# Designing a minibinder for an Emticicia lipocalin-like protein

The target is a lipocalin-like domain-containing protein from Emticicia.

Target sequence: MKKLVVALGITIGLLSCQSDISPKKLIGEWSPTYEMQQKENGKWGKWVTINTLMALPNIEFKTSGAFLRDGKPGAECCSAGNKYTVKDKTIFFSDLKDCPNVSCVTGPQWTIYQLDSKVMVIGSAESRSKYLRVK

Starting binder sequence: GSVVKGKGAYDKDDPVDQEEVEALVEEIKKENEDLIKNASPKDEKKFFDELKAKIEKKAKDAGYVKVVVSPAPGQGLKLEYVAISIYQKDDSN

Here is the predicted structure of the unmutated complex.
């Protein structure tokens, strides 16, 4: 009489804590809403409408792993890269723009705060922006 | 050049006239065209801080109480994409 219970319990435990966010929903083109939140005293403030001096580009995540801004390779100085991967709630960028003599404070990554079929909220630990799916 | 207005709702607690804000942002763009065009990636933070100070002063001189100037999330430090949030002063005076 021998029990083989331990192996099954371990397997079940590994399946229970996967990602809350479906990476496949990231695929597509996203239009900026010009709504932004910032942290105030460690808490997210209200959504506010921003203005910019030039139109913000649409952003796109392709199934190939390419990241685009208005249909062009998306790497910018200290922002994004031409390619991306997703792990849990983090978008990691690679194929970065060479920015000599610039000290980028954060790594080339964004946090996904919300992602469904219509809405994406992405940003850093200090600020985040809302996007709507175009296609 | 063009000024792009936000598509979202106004902050209900701090309403502003969006047409007046857009006109102010257009003035800022025109007054700082040379700064924006001539900014070097090497000194991009310096130029961002300079532009930020000018925007804040311009909006405060126009009577707005709260102005937030920051990089737009996902857009890096490009000066033309700087996020400008301008709130109405409490006009009890």
């Amino acid at each position: 009489m021998k029990k083989l219970v331990v192996a099954l319990g371990i397997t079940i435990g590994l399946l229970s804590c996967q990602s809350d966010i479906s990476p496949k929903k990231l695929i597509g083109e996203w239009s900026p809403t010009y709504e932004m939140q910032q942290k105030e005293n460690g808490k997210w403030g209200k959504w506010v409408t921003i203005n910019t001096l030039m139109a913000l580009p649409n952003i796109e995540f392709k199934t190939s792993g390419a990241f685009l801004r208005d249909g062009k390779p998306g790497a910018e100085c200290c922002s994004a890269g031409n390619k991306y991967t997703v792990k849990d709630k983090t978008i990691f960028f690679s194929d970065l723009k060479d920015c000599p003599n610039v000290s980028c404070v954060t790594g080339p990554q964004w946090t996904i705060y919300q992602l469904d079929s219509k809405v994406m909220v992405i940003g850093s630990a200090e600020s985040r922006s809302k996007y709507l799916r175009v296609k | 050049g063009s000024v792009v207005k936000g598509k979202g709702a106004y902050d209900k607690d701090d309403p502003v006239d969006q047409e007046e804000v857009e006109a102010l942002v257009e003035e800022i763009k025109k007054e700082n065209e040379d700064l924006i065009k001539n900014a070097s990636p090497k000194d991009e933070k310096k130029f961002f801080d300079e532009l930020k100070a000018k925007i804040e002063k311009k909006a405060k001189d126009a009577g707005y109480v709260k102005v937030v100037v920051s990089p737009a999330p996902g857009q890096g430090l490009k000066l033309e994409y700087v996020a400008i949030s301008i709130y109405q002063k409490d006009d009890s005076n």

All structures and effects described here come from computation, and none has been measured experimentally.

## The second helix and the N-terminal loop

Step 1, E44R, appears to improve predicted binding to the target. The starting binder cannot be placed on the target reliably, whereas the mutant can, with R44 in its second helix grazing target E76. A positive side chain plausibly suits that acidic neighbor better than a negative one, though so faint a contact is only a partial explanation. This design becomes the template, the best so far, on which further mutations are made.

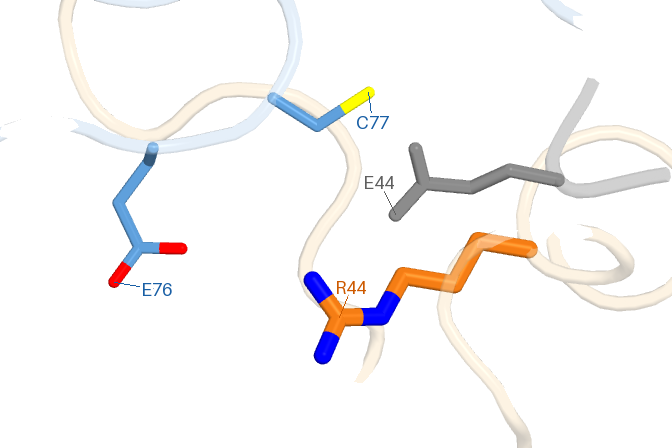
E44R near target E76 and C77, with the old side chain in gray, the new one in orange and target residues in blue. These views use one predicted model apiece and draw its polar contacts as dashes; the text follows the consensus of the predictions, so the two can differ.

In step 2, V4Y produces modelled binding equivalent to the template's. The loop valine only brushes target A55. Tyrosine rests against target Y34, M54 and A55, and its backbone hydrogen-bonds to N51 and T52. More contact does not guarantee a better design, and V4 stays.

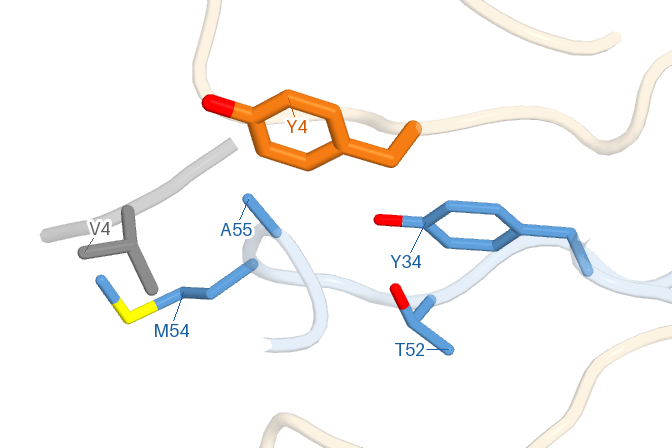
V4Y with target Y34, T52, M54 and A55, the old binder superimposed on the new pose.

Step 3, G8K with Y10K, is worth a look because it hardly moves predicted binding. Both original loop residues skim target T49, while neither lysine finds a lasting partner. Binder Q18 gains a hydrogen bond to target N51, perhaps offsetting these small losses. Neither mutation is kept.

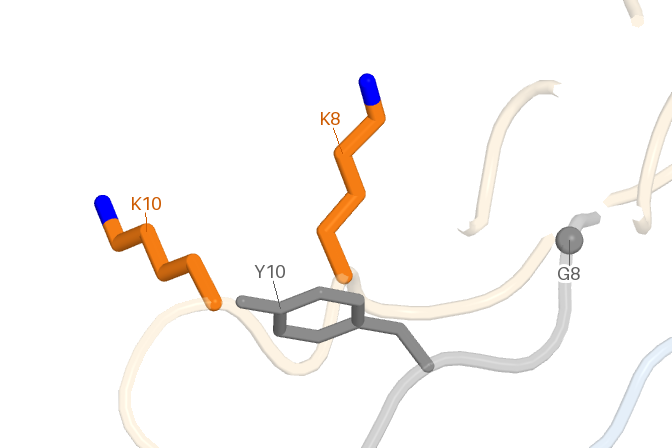
G8K and Y10K, with the old binder superimposed on the new pose.

## Around target L53 and L56

With Q75Y, in step 4, computed binding is essentially unaffected. In the loop between the binder's strands, Q75 lies against target L56 and hydrogen-bonds to R69. Tyrosine covers target L56 and P57 and bonds instead to Y131 and the P57 backbone. This looks like an even trade, and the template stands.

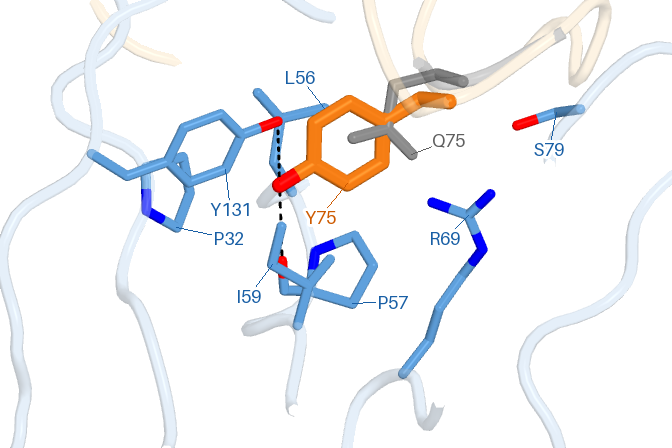
Q75Y among target residues including L56, P57, R69 and Y131.

Step 5, I36Q with E80M, appears to impair predicted binding. I36, in the first helix, presses against target L53, but glutamine merely grazes M54. Binder loop position 80 keeps its packing and backbone hydrogen bond with target M54 but loses its bond to L53. Binder K29 and V82 also leave L53. Uncovering that hydrophobic side chain is a likely cost, though neither mutation can be singled out, and both are dropped.

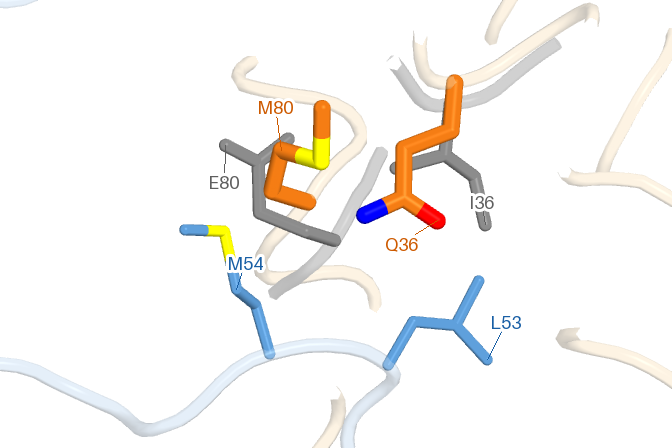
I36Q and E80M with target L53 and M54.

In step 6, A9D with L51K produces looser modelled binding than the template. Loop residue A9 lightly touches target T49, and L51 in the second helix brushes target L53. The mutant has no dependable placement to compare. Charges at these nonpolar positions may disturb the fold or the interface, and the pair is discarded.

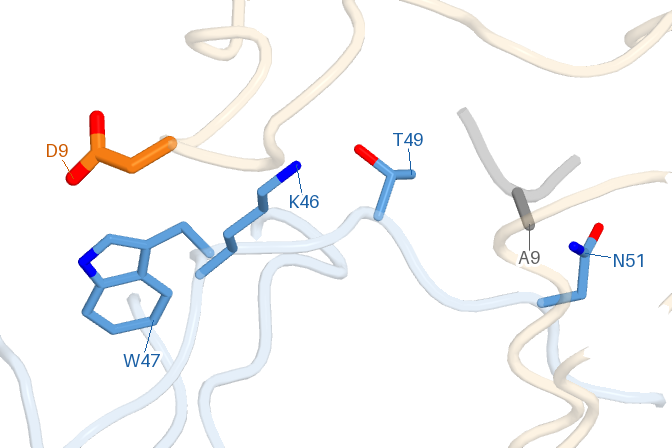
A9D near target K46, W47, T49 and N51, with the variant overlaid on the earlier pose.

## The rim of the interface

Step 7, K5E, is of interest because it reverses a charge without shifting predicted binding. Neither residue at this loop position holds a contact with the target, which probably explains the indifference. K5 stays.

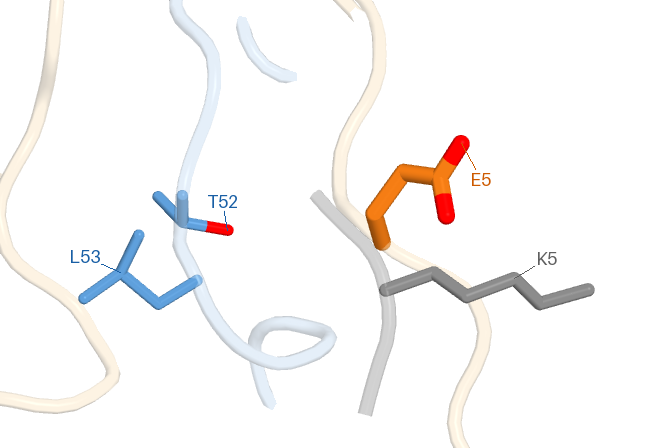
K5E with target T52 and L53.

As for K7M with K29R, in step 8, expected binding is unaffected. Loop residue K7 has no regular partner, and methionine just reaches target N51. In the first helix, arginine leans on target L53 as lysine does, presumably because both have a long aliphatic stem. Binder S70 loses its hydrogen bond to target Q38, and the template is retained.

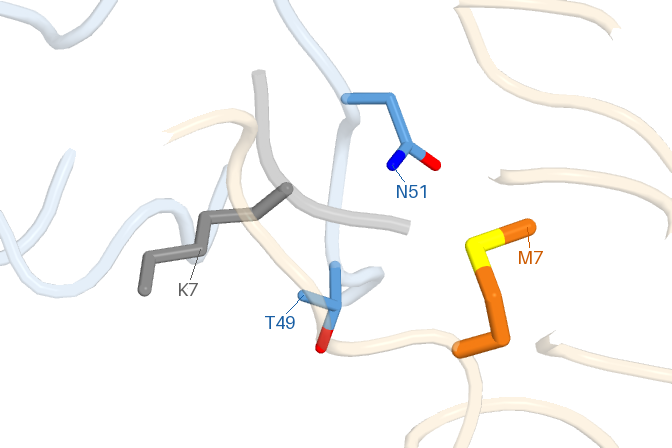
K7M near target T49 and N51, with the old binder superimposed on the new pose.

Step 9, K66R with Y87V, appears to have no effect on modelled binding. Position 66, in the first strand, engages the target in neither form. In the second strand, shrinking Y87 removes its packing against target V48, and the bond from binder S70 to target Q38 again disappears. Both contacts seem dispensable here, but neither mutation is adopted.

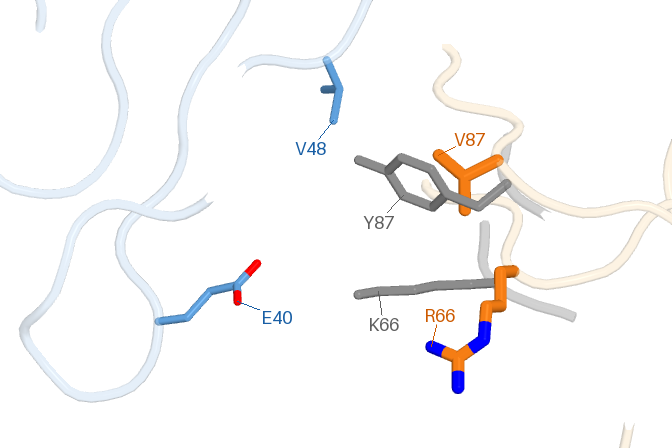
K66R and Y87V with target E40 and V48.

## In and around the loop between the strands

In step 10, P73Y produces far looser predicted binding than the template. The proline nestles against target M36, S127, R128 and S129, while the tyrosine variant cannot be positioned with confidence. Proline is compact and restrains the backbone, so tyrosine may both crowd the site and loosen the loop. P73 stays.

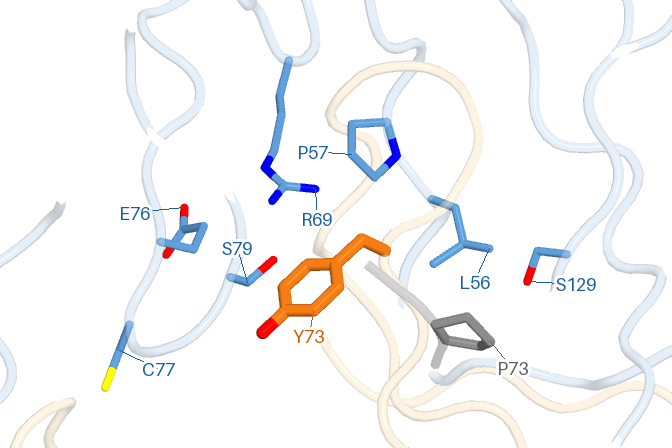
P73Y overlaid on the earlier pose, near target residues including L56, R69 and S129.

Step 11, Q75Y with L77Y, deserves a look because it greatly improves computed binding. Y75 preserves glutamine's contact with target L56 and hydrogen bond to R69, and adds packing against P57 and R69, as suits an aromatic ring with a polar tip. Binder L77 skims target C77 and V102, while Y77 has no stable partner.

Q75Y alone is neutral on this same template, so L77Y matters, either by itself or together with Y75. Its own contacts do not explain why, although it might reshape the loop. Both mutations enter the template.

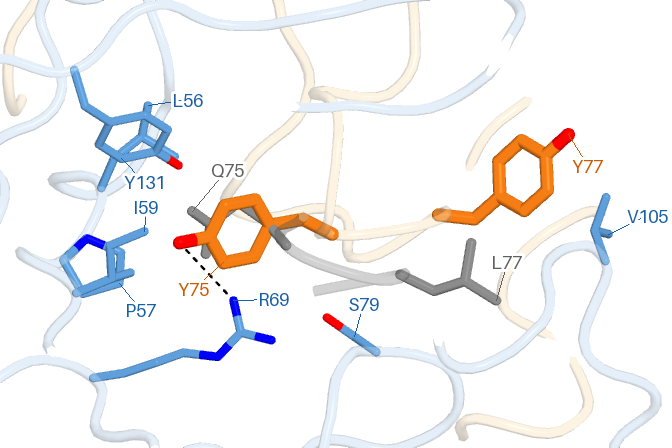
Q75Y and L77Y with target residues including L56, P57, R69 and V105.

With A72H and S85N, in step 12, predicted binding improves. Loop residue A72 makes no lasting contact, but histidine reaches target L56. In the second strand, asparagine keeps serine's hydrogen bond to the target T49 backbone and adds packing against V48. Binder A83 gains target M36, while binder P73 loses target S129. These moderately larger side chains may fill spare room, though their separate contributions are unknown. Both are carried forward.

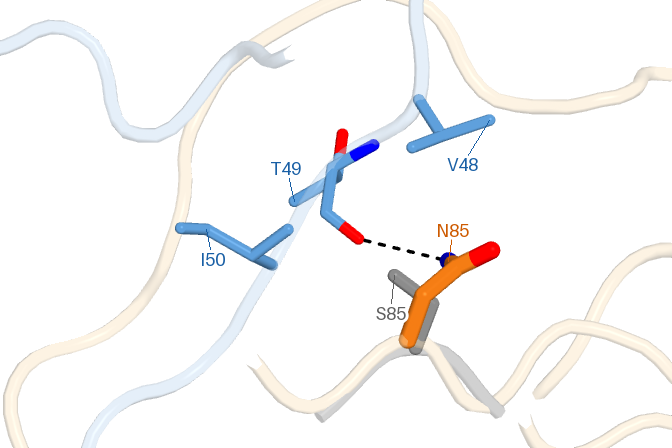
S85N beside target V48, T49 and I50.

## The N-terminal loop, helices and first strand

Step 13, Y10Q with I36K, appears to impair modelled binding severely. Position 10 loses its light touch on target T49, and position 36 its packing against L53. New contacts from binder D11 to target K46 and binder I84 to target L53 do not compensate. Since Y10 is replaced harmlessly in step 3 and I36 features in the setback of step 5, losing isoleucine is the likelier cause, though it is never tested alone. The pair is dropped.

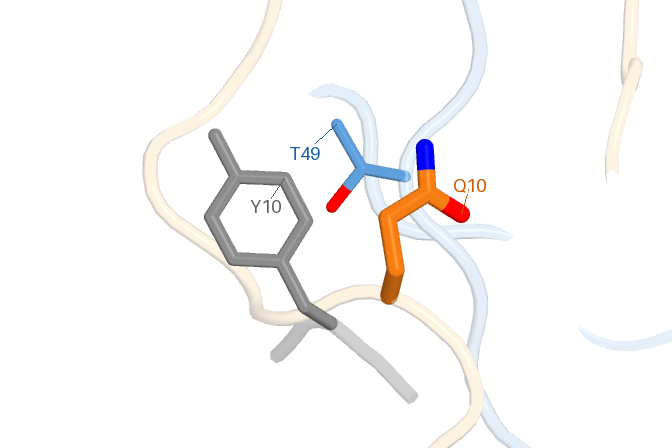
Y10Q near target T49.

In step 14, V4Y with E56L produces predicted binding on a par with the template's. V4 now sits against target Y34 and A55, and tyrosine retains only Y34. Binder position 56, in the second helix, has no persistent target contact either way. Little changes at the interface, and neither mutation is kept.

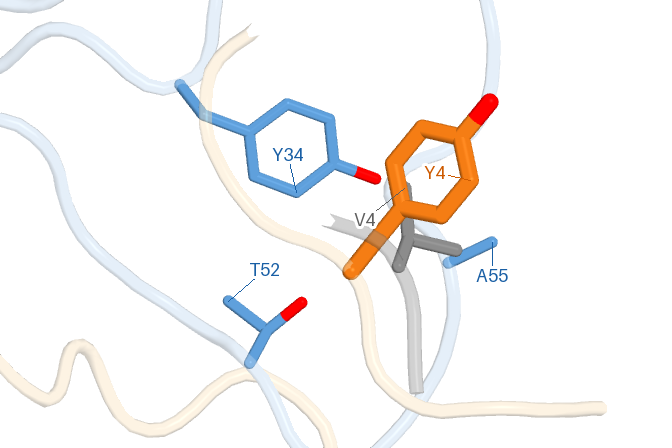
V4Y with target Y34, T52 and A55.

Step 15, K7N with S70Y, merits attention because it impairs computed binding. Asparagine gives up K7's glancing contacts with target T33, E35 and T49. In the first strand, tyrosine trades serine's hydrogen bond to target Q38 for packing against M36 and Q38. Binder H72 and I84 gain contacts, but P73 loses target R128 and N85 loses its bond to target T49. The bulky ring may be displacing its neighbors, and the template stands.

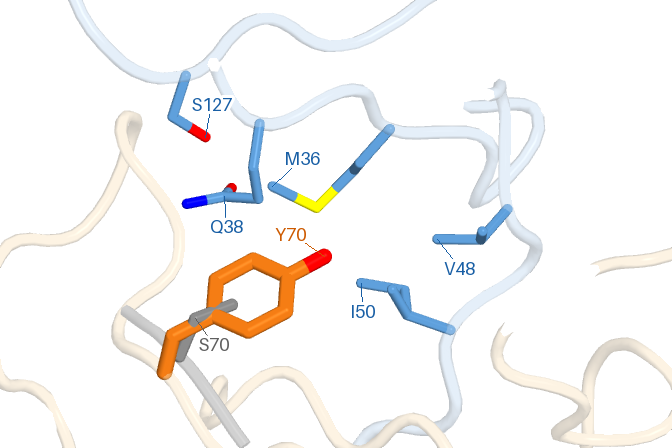
S70Y among target M36, Q38, V48, I50 and S127.

As for V4Y alone, in step 16, predicted binding is again unaffected. Tyrosine keeps valine's contacts with target Y34 and A55, adding M54 and backbone hydrogen bonds to N51 and T52, while binder I84 gains target L53. The contacts do not reveal why this brings no benefit. V4 remains.

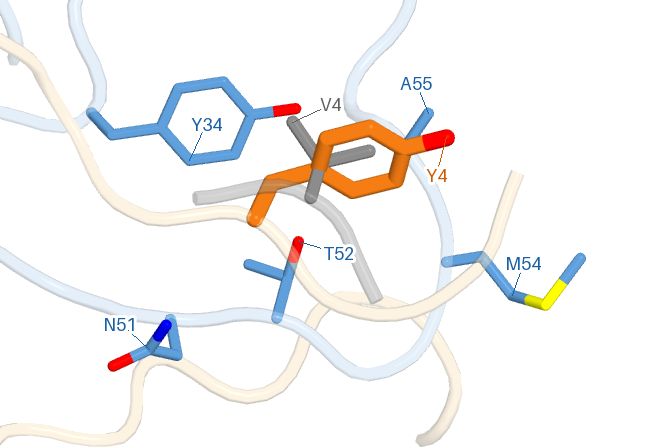
V4Y with target Y34, N51, T52, M54 and A55.

## Around target M36 and I50

Step 17, V65T with S70Q, appears to leave modelled binding unchanged. Loop position 65 has no firm target contact before or after. Glutamine at 70 preserves the hydrogen bond to target Q38 and also lies against M36, suggesting that a flexible polar side chain fits here more easily than tyrosine. Neither mutation is adopted.

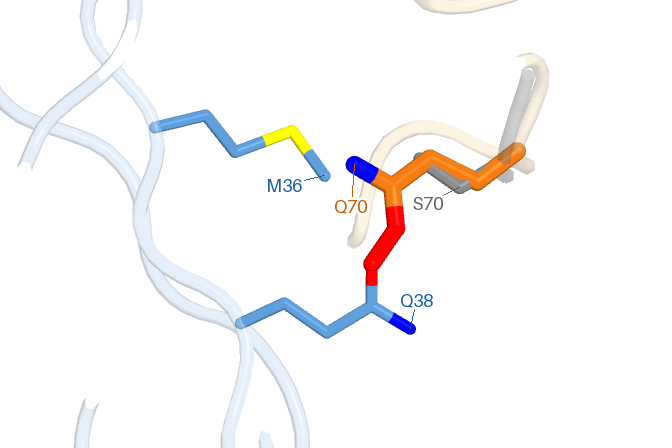
S70Q beside target M36 and Q38.

In step 18, V3Q with H72W produces much looser predicted binding than the template. The faint contacts of loop position 3 shift from target N51, T52 and L53 to A55. Tryptophan keeps histidine's contact with target L56 and adds Y34, M36, I50 and S129. Binder I84 and N85 gain packing too, but V4 loses target Y34, G74 its backbone bond to target R69, and Y75 its hold on target L56. The large indole may wedge the loop out of place, though V3Q could contribute. Both are discarded.

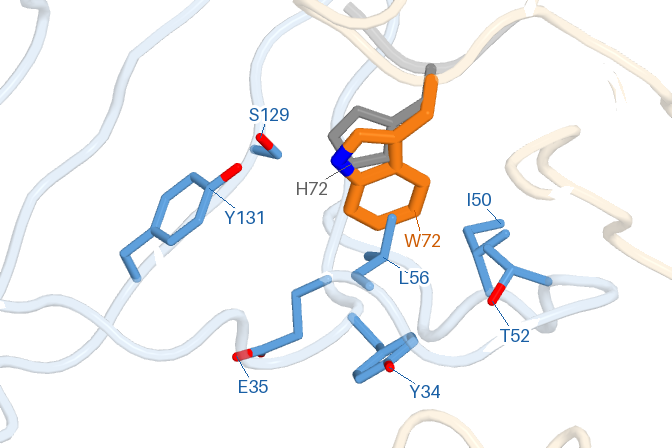
H72W among target residues including Y34, I50, L56 and S129.

Step 19, A83L with N85A, is worth a look because it sharply impairs expected binding. In the second strand, leucine meets the same target residues as A83, namely M36 and I50. Alanine at 85 loses the hydrogen bond to target T49 and only grazes V48, T49 and I50. Binder Y77 and Y87 gain contacts, but P73 comes away from target M36, S127 and R128. Extra bulk, the missing bond or both may be responsible, and the pair is rejected.

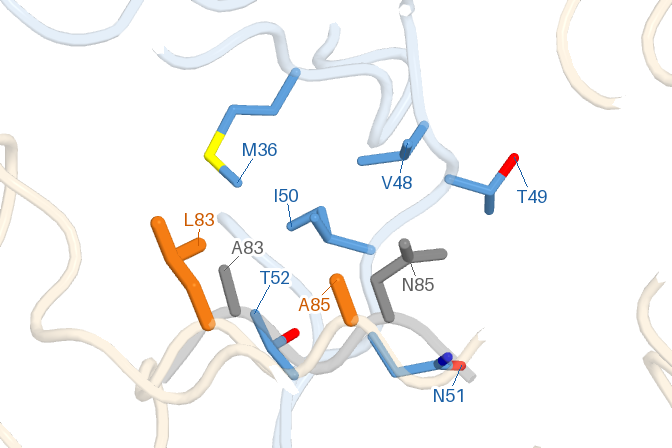
A83L and N85A with target residues including M36, V48, T49 and I50.

## The whole interface

The best design is the template from step 12, carrying E44R, A72H, Q75Y, L77Y and S85N. It is predicted to bind far better than the starting binder, with a confidently modelled interface.

Final binder sequence: GSVVKGKGAYDKDDPVDQEEVEALVEEIKKENEDLIKNASPKDRKKFFDELKAKIEKKAKDAGYVKVVVSPHPGYGYKLEYVAINIYQKDDSN

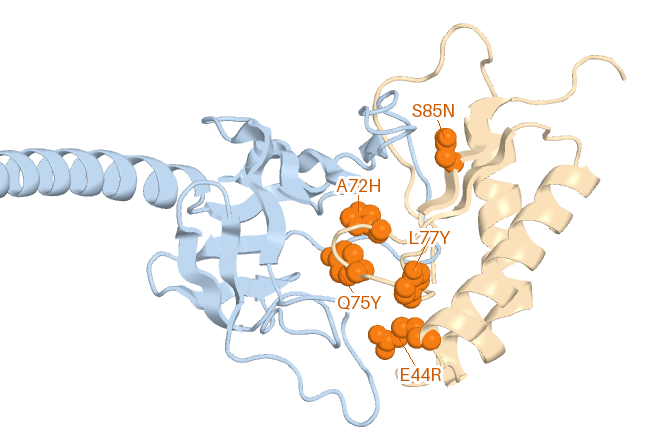
The final complex, with the target in pale blue, the binder in pale orange and the side chains that differ from the start as orange spheres.

The predictions favor a closely fitted loop between the binder's strands: proline at 73 against target M36, S127 and R128, a modest ring such as histidine at 72 against target L56, and tyrosine at 75 over target L56, P57 and R69. That tyrosine helps only in the company of Y77, if it contributes itself. Arginine is favored over glutamate at binder position 44, near target E76, which also forms a salt bridge with binder K78.

The favored design covers target L53 with binder I36, V82 and K29, and lays binder Y81 across target M54, L56 and P57. Backbone hydrogen bonds join binder E80 to target L53 and M54, and binder I84 to target N51. Alongside, small A83 faces target M36 and I50, and polar N85 bonds to the target T49 backbone.

The models argue against polar or charged replacements for binder I36, against charges at 9 and 51 together, and against combining a larger residue at 83 with alanine at 85. They also disfavor designs with bulky aromatics at 70, 72 or 73, where any new packing seems to come at the expense of the surrounding fit.